# Tuning a minibinder against a bacterial DUF3168 protein

The target is a bacterial DUF3168 domain-containing protein.

Target sequence: MSIESELLAVLQARCPNVYPTIGPHGAPLPRIVFQHVGGRTLRYVENTSNLRNVLMHVAVWADDPAVAFALIRQVEDDLCAHPVLQVEPQGEPTAGIADGAEAQNVYGATQIFSIYGPRD

Starting binder: SNLSDEQYDALYDESVEEIDERLRAKGVSKKDRKKMIAAAKKHAAKQKTARERLEILLFVAQAEYKRYVARQ

Backbone model:
């Protein structure tokens, strides 16, 4: 059991199209992309040998902005209620913009989560 | 927090004016500001609660501005 596997399970419960780091070109909507973007070292904190912190960037893409916003909020709620992970959102969802030919008609909602969970 | 529907509706109206002023300060023309705000209001109007209408207004306005900048 890892942070990444638990995060993937939460995301897949809400959306069938979930990808680490970058989604396939032309992946169906709605889709979710998650990426490890940092984390706090726990090396100097007592009794943390099996604990890990990550900052996870989650991006939801949809063809309707209300769908994108609702989906990222549902993800936030599920993560914050997770029975194993300790999750702290690092702000409100913000708008993302798809690059290239998809920029029109695609809406992104993005959010960073600080997640404490098992090292492995 | 526990805001009433009336409080959310008041924040909505204030936010429309604040969005317009921020876009104006960024150099966006009156025509383009009206278009972006109209798009945000259109999506917000589809929502069932006062809280959701405010949230979608703010979200879509941000998205429209980012799209506008990308087109420049």
């Amino acid at each position: 059991m890892s942070i990444e596997s638990e995060l993937l399970a939460v995301l897949q419960a809400r959306c069938p199209n979930v990808y680490p780091t970058i989604g396939p070109h032309g992946a169906p909507l709605p889709r979710i992309v998650f990426q490890h973007v940092g984390g706090r070292t726990l090396r100097y904190v007592e009794n943390t040998s099996n604990l890990r912190n990550v900052l996870m960037h989650v991006a939801v893409w949809a063809d309707d902005p209300a769908v994108a916003f609702a989906l990222i909020r549902q993800v936030e709620d599920d993560l914050c209620a997770h029975p194993v992970l300790q999750v702290e959102p690092q702000g409100e969802p913000t708008a993302g913009i798809a690059d290239g030919a998809e920029a029109q008609n695609v809406y992104g909602a993005t959010q960073i989560f600080s997640i404490y969970g098992p090292r492995d | 927090s526990n805001l009433s529907d009336e409080q959310y509706d008041a924040l909505y109206d204030e936010s429309v004016e604040e969005i317009d002023e921020r876009l104006r300060a960024k150099g966006v023309s009156k025509k383009d500001r009206k278009k972006m705000i109209a798009a945000a209001k259109k999506h917000a109007a589809k929502q069932k609660t006062a809280r959701e209408r405010l949230e979608i207004l703010l979200f879509v306005a941000q998205a429209e501005y980012k799209r506008y900048v990308a087109r420049q």

All structures here are computed, and every effect on binding is a prediction, not a measurement.

## The binder's third helix

The first variant, Phe59→Leu/Lys66→Arg, is predicted to make the binder less sticky toward the target. It shrinks an aromatic side chain and exchanges one positive residue for another. Neither it nor the starting binder docks convincingly, so contacts cannot explain the difference. The starting binder remains the working design.

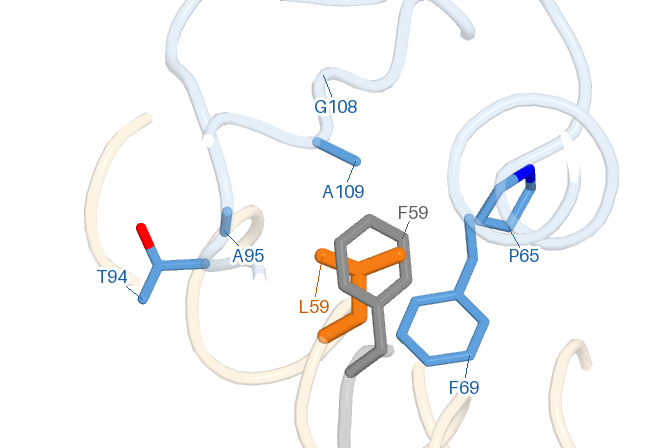
Phe59→Leu with target Pro65, Phe69 and Ala95; close-ups show the old side chain in gray, the new in orange and target residues in blue. These views use one predicted model apiece and draw its polar contacts as dashes; the text counts only contacts that most of the models share.

Glu55→Asp/Phe59→His is a computed step back from the working design. The acid gets shorter and the ring more polar, but again there is no reliable placement to interpret.

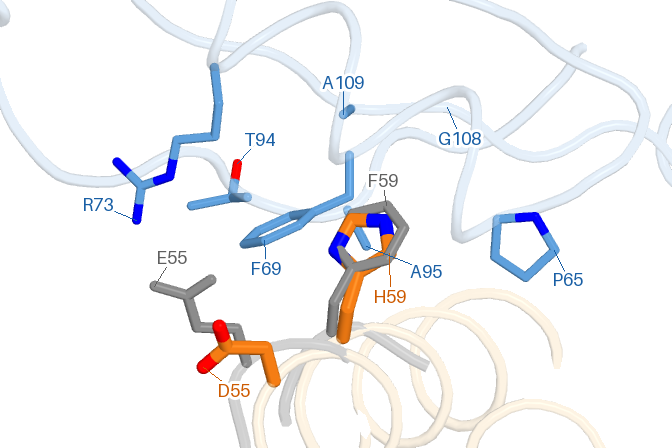
Glu55→Asp/Phe59→His with target Phe69, Arg73 and Ala95.

The Glu64→Tyr/Arg67→Met variant is expected to bind far more avidly, and it becomes the working design. The binder now has a defined position, with Tyr64 against target Pro65 and Tyr107, and Met67 against target Ile97 and Tyr107. Those largely nonpolar partners probably suit a ring and a thioether better than charged groups, which are costly to pull out of water. Either substitution, or both, could be responsible.

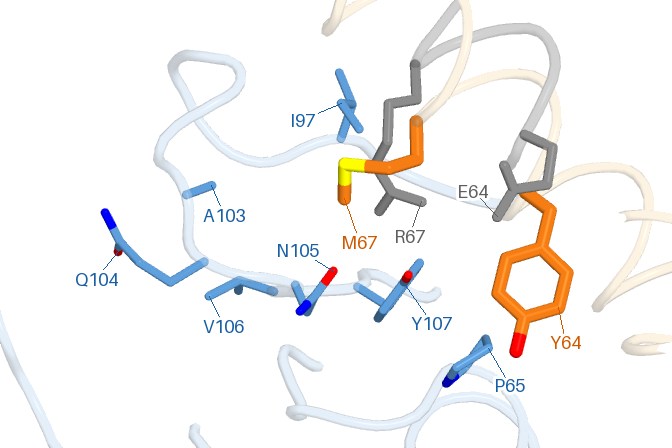
Glu64→Tyr/Arg67→Met with target Pro65, Ile97 and Tyr107.

## Around target Pro65 and Phe69

With Ala63→Phe/Tyr64→Glu, predicted affinity falls far below that of the working design. Binder Ala63 touches target Pro65, whereas Phe63 meets target Tyr107. The restored Glu64 makes no lasting contact, giving up the tyrosine's packing against both residues, and binder Glu55 loses its salt bridge to target Arg73. A ring at 63 apparently cannot stand in for one at 64.

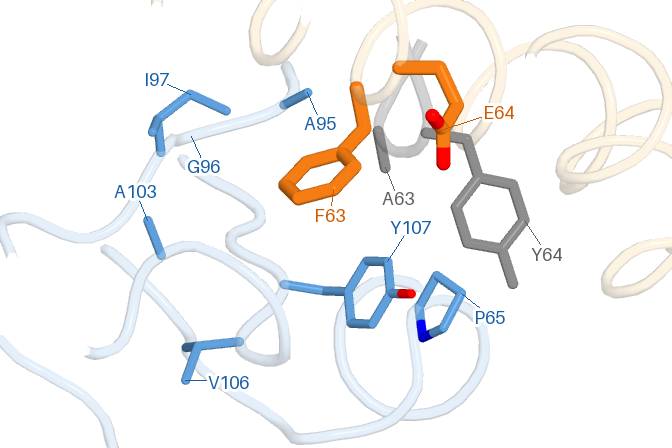
Ala63→Phe/Tyr64→Glu with target Pro65 and Tyr107.

Phe59→Leu/Tyr64→Phe leaves the modelled binder much less sticky, with no dependable docking. In the working design, Phe59 nestles among target Pro65, Phe69, Pro93, Thr94, Ala95 and Ala109. Leucine may fill this mostly nonpolar pocket less well than a broad, flat ring, though losing the hydroxyl of binder Tyr64 could also matter.

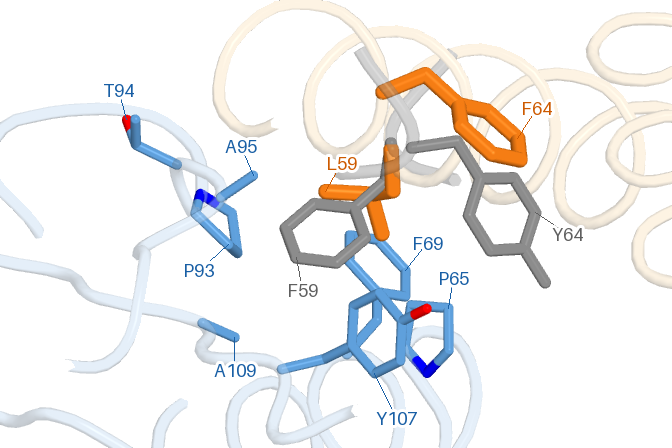
Phe59→Leu/Tyr64→Phe overlaid on the earlier pose, with target Pro65, Phe69, Ala95 and Tyr107.

Glu55→Val/Ala70→Ser is a large predicted regression, and the binder's placement becomes uncertain. Binder Glu55 normally lies against target Phe69 and pairs with target Arg73, while binder Ala70 touches target Ile97. Valine cannot form that salt bridge, and serine brings a hydroxyl to a nonpolar contact, so both changes are plausible costs.

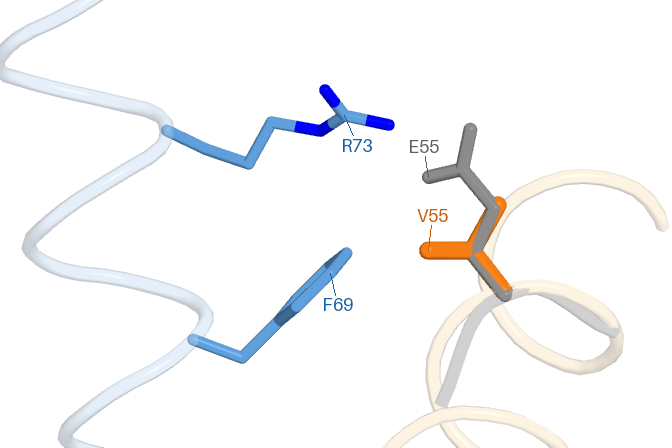
Glu55→Val overlaid on the earlier pose, with target Phe69 and Arg73.

## Along the target's strands

The Gln62→Glu/Ala63→Ser variant is predicted to bind more avidly, and both substitutions join the working design. Binder Glu62 still rests on target Ala95 but lacks glutamine's hydrogen bond to its backbone. Binder Ser63 keeps the contact with target Pro65 and adds target Tyr107. Elsewhere, binder Ile56 stops packing against target Ala66, as does binder Lys66 against target Ala95. Serine may offer useful reach with little bulk, but this mix of gains and losses does not clearly explain the improvement.

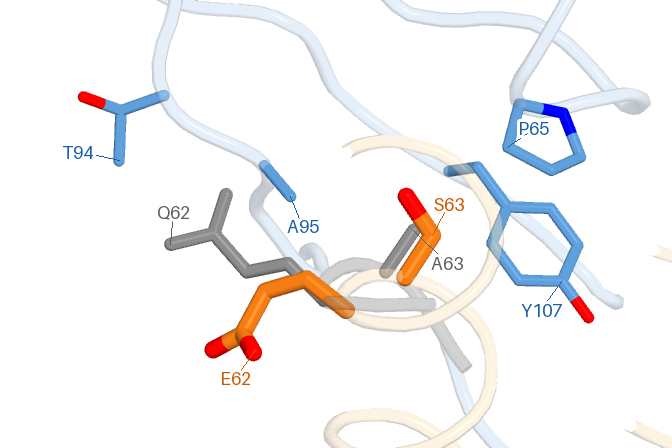
Gln62→Glu/Ala63→Ser with target Pro65, Ala95 and Tyr107.

For Ser63→Asp/Met67→Arg, computed affinity is sharply diminished, and no convincing complex forms. In the working design, Ser63 meets target Pro65 and Tyr107, and Met67 lies across target Ile97, Asn105 and Tyr107. Both replacements bring charge to this uncharged patch, which likely offers little in return for stripping away their water.

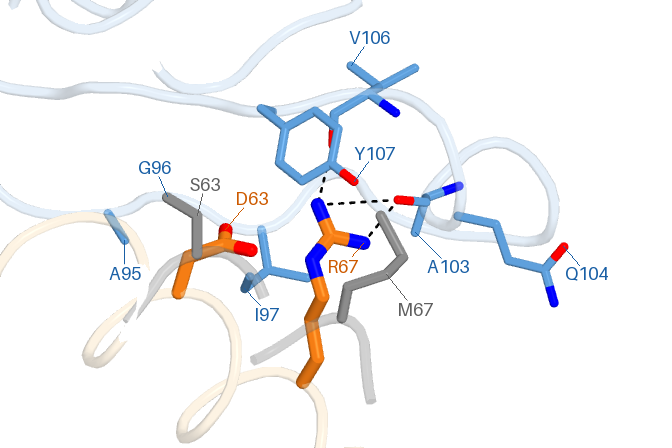
Ser63→Asp/Met67→Arg with target Ala95, Ile97 and Tyr107.

Lys66→Tyr/Arg71→Ser is expected to make the binder less sticky. Binder Lys66 touches target Ile97 and hydrogen-bonds to the backbone of target Ala95. Tyrosine spreads over target Ala95, Gly96 and Ile97 but drops that bond. The short Ser71 loses arginine's hydrogen bond to target Asn105 and finds no stable partner. Broader packing seems not to repay the lost polar contacts.

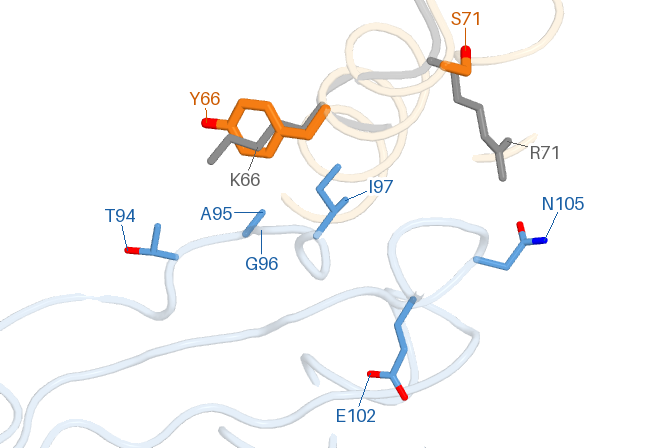
Lys66→Tyr/Arg71→Ser with target Ala95, Gly96, Ile97 and Asn105.

## Between the target's helix and Tyr107

Ile56→Met/Val60→Tyr is modelled as a major setback, with no reliable placement. The working design sets Ile56 against target Phe69 and Val60 against target Pro65 and Ala66. Tyrosine may be too large for the space valine occupies beside the target's helix, although this pair alone cannot separate the two effects.

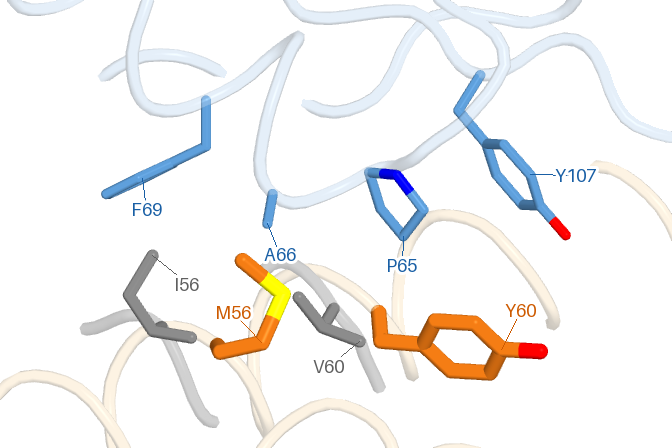
Ile56→Met/Val60→Tyr with target Pro65, Ala66 and Phe69.

The Ser63→Met/Arg71→Lys variant is expected to bind far less avidly, and it too lacks a settled position. Lysine keeps the charge of binder Arg71 and could in principle still bond to target Asn105. The likelier problem is methionine, which needs much more room than serine beside target Pro65 and Tyr107.

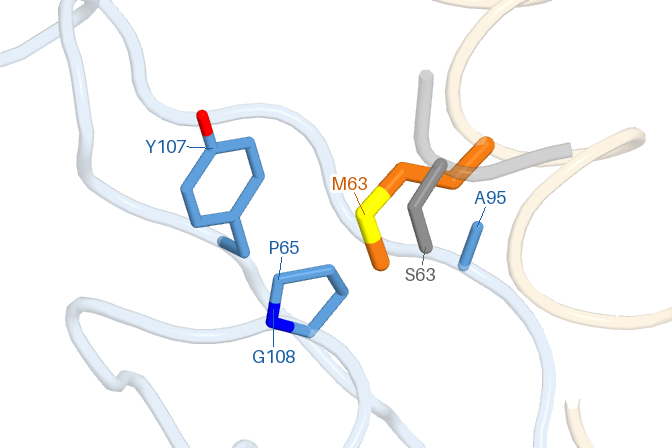
Ser63→Met with target Pro65, Ala95 and Tyr107.

With Ser63→Phe/Met67→Arg, predicted affinity drops steeply, though the binder still docks. Its Phe63 reaches target Ala95, Ile97 and Tyr107 but gives up target Pro65. Its Arg67 trades methionine's packing for a hydrogen bond to the backbone of target Gln104. Binder Phe59 also loses touch with target Pro93, suggesting that the helix sits differently. New contacts need not add up to a better fit.

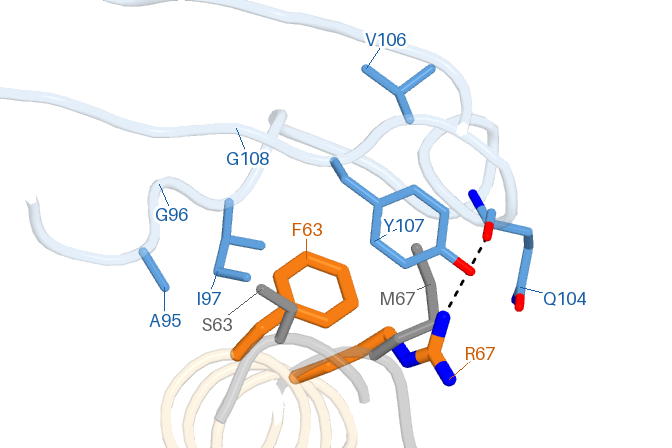
Ser63→Phe/Met67→Arg with target Ala95, Ile97, Gln104 and Tyr107.

Val60→Ile/Tyr64→Arg renders the binder much less sticky in the prediction and leaves its docking unresolved. Isoleucine adds bulk where valine meets target Pro65 and Ala66. Arginine replaces the ring lying against target Pro65 and Tyr107 with a flexible, charged chain. Crowding and lost aromatic packing may both contribute.

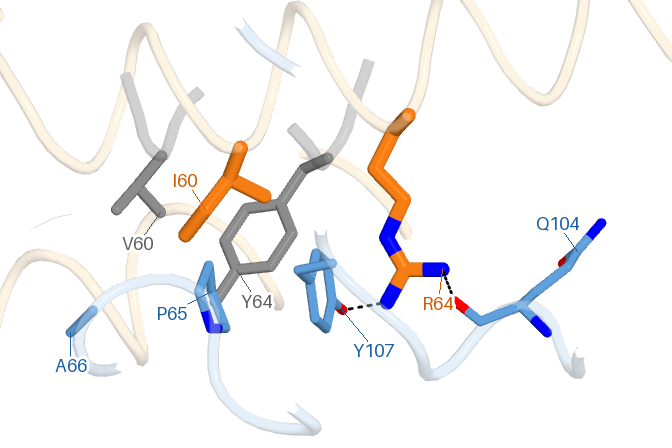
Val60→Ile/Tyr64→Arg with target Pro65, Ala66 and Tyr107.

## From target Phe69 to the Asn105 loop

Ile56→Met/Phe59→Leu is a large computed regression, again without a trustworthy placement. Both original binder residues touch target Phe69. Every variant carrying Leu59 has fared worse, which suggests that the pocket prefers phenylalanine, though leucine always comes with a second substitution.

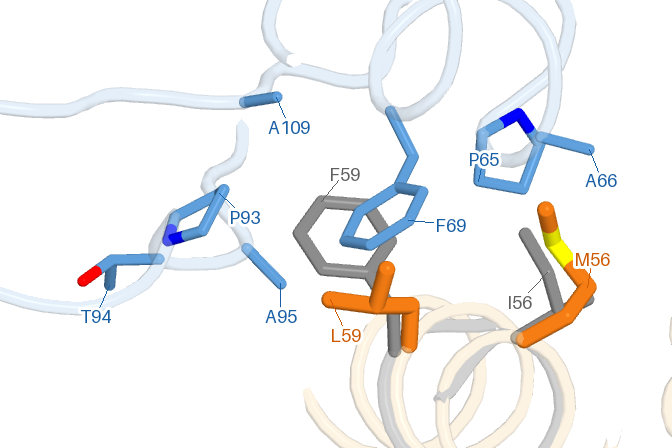
Ile56→Met/Phe59→Leu overlaid on the earlier pose, with target Ala66, Phe69, Pro93 and Ala109.

The Tyr64→Arg/Ala70→Ser variant is predicted to bind less avidly than the working design. Binder Arg64 hydrogen-bonds to target Tyr107 instead of packing against it and target Pro65. Binder Ser70 just grazes target Ile97, where alanine by now has no steady contact. The salt bridge from binder Glu55 to target Arg73 disappears, and added contacts, such as binder Phe59 with target Gly108, apparently do not compensate. The loss is milder than with Val60→Ile/Tyr64→Arg, hinting that Ile60 carries its own cost or that Ser70 helps here.

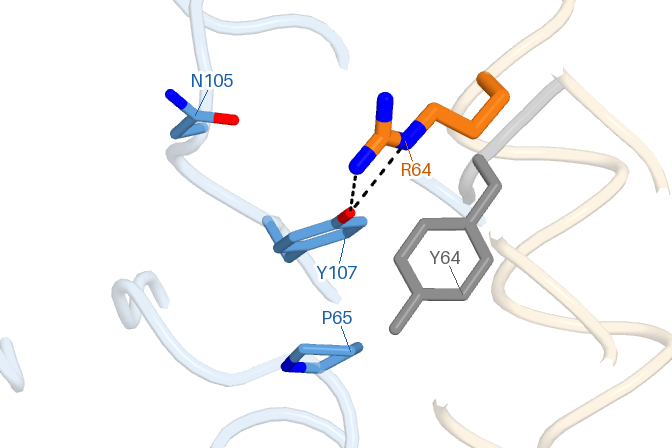
Tyr64→Arg with target Pro65, Asn105 and Tyr107.

For Ile56→Met/Arg71→Lys, predicted affinity improves, and both substitutions are kept. Binder Met56 retains the contact with target Phe69 and also reaches target Ala66, perhaps because its unbranched chain is longer and more flexible. Binder Lys71 preserves the hydrogen bond to target Asn105 and adds packing against target Gln104. Each appeared earlier in much poorer variants, which points to their companions there, binder Tyr60, Met63 and Leu59, as the likely causes of those losses.

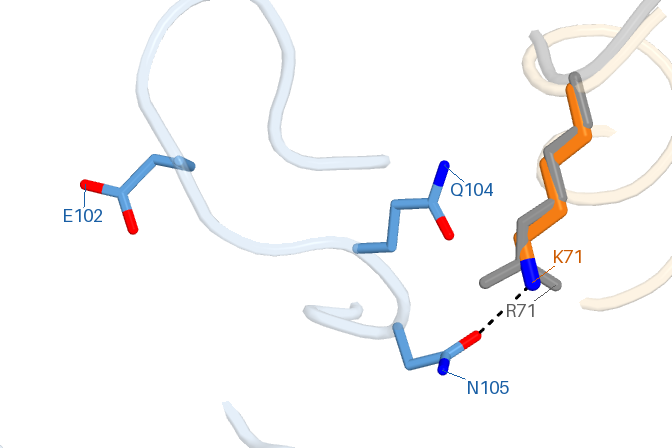
Arg71→Lys with target Glu102, Gln104 and Asn105.

## The whole interface

The best design overall carries Ile56→Met/Gln62→Glu/Ala63→Ser/Glu64→Tyr/Arg67→Met/Arg71→Lys. Its interface is modelled with confidence, and it is predicted to bind far better than the starting binder.

Final binder: SNLSDEQYDALYDESVEEIDERLRAKGVSKKDRKKMIAAAKKHAAKQKTARERLEMLLFVAESYYKMYVAKQ

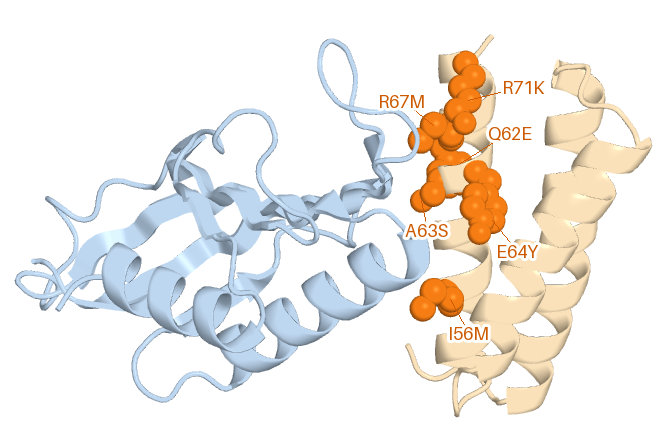
The final complex, with the target in pale blue, the binder in pale orange and side chains that differ from the start as orange spheres.

The predictions favor a binder helix with a largely nonpolar central face. On the binder, that means phenylalanine at 59 for the pocket beside target Phe69, tyrosine at 64 against target Pro65 and Tyr107, and methionine at 67 across target Ile97 and Tyr107. Compact residues fit between them, valine at 60 and serine at 63, while a flexible methionine at 56 suits target Ala66 and Phe69.

Polar contacts border this face. Binder Glu55 pairs with target Arg73, despite lying near the like-charged target Glu92. Binder Lys66 hydrogen-bonds to the backbone of target Ala95, and binder Lys71 to target Asn105.

The predictions disfavor charge at binder positions 63, 64 and 67, extra bulk at 60 and 63, a smaller side chain at 59, and removal of the bordering polar contacts. Because every variant changes two residues, these preferences are inferred from patterns across pairs.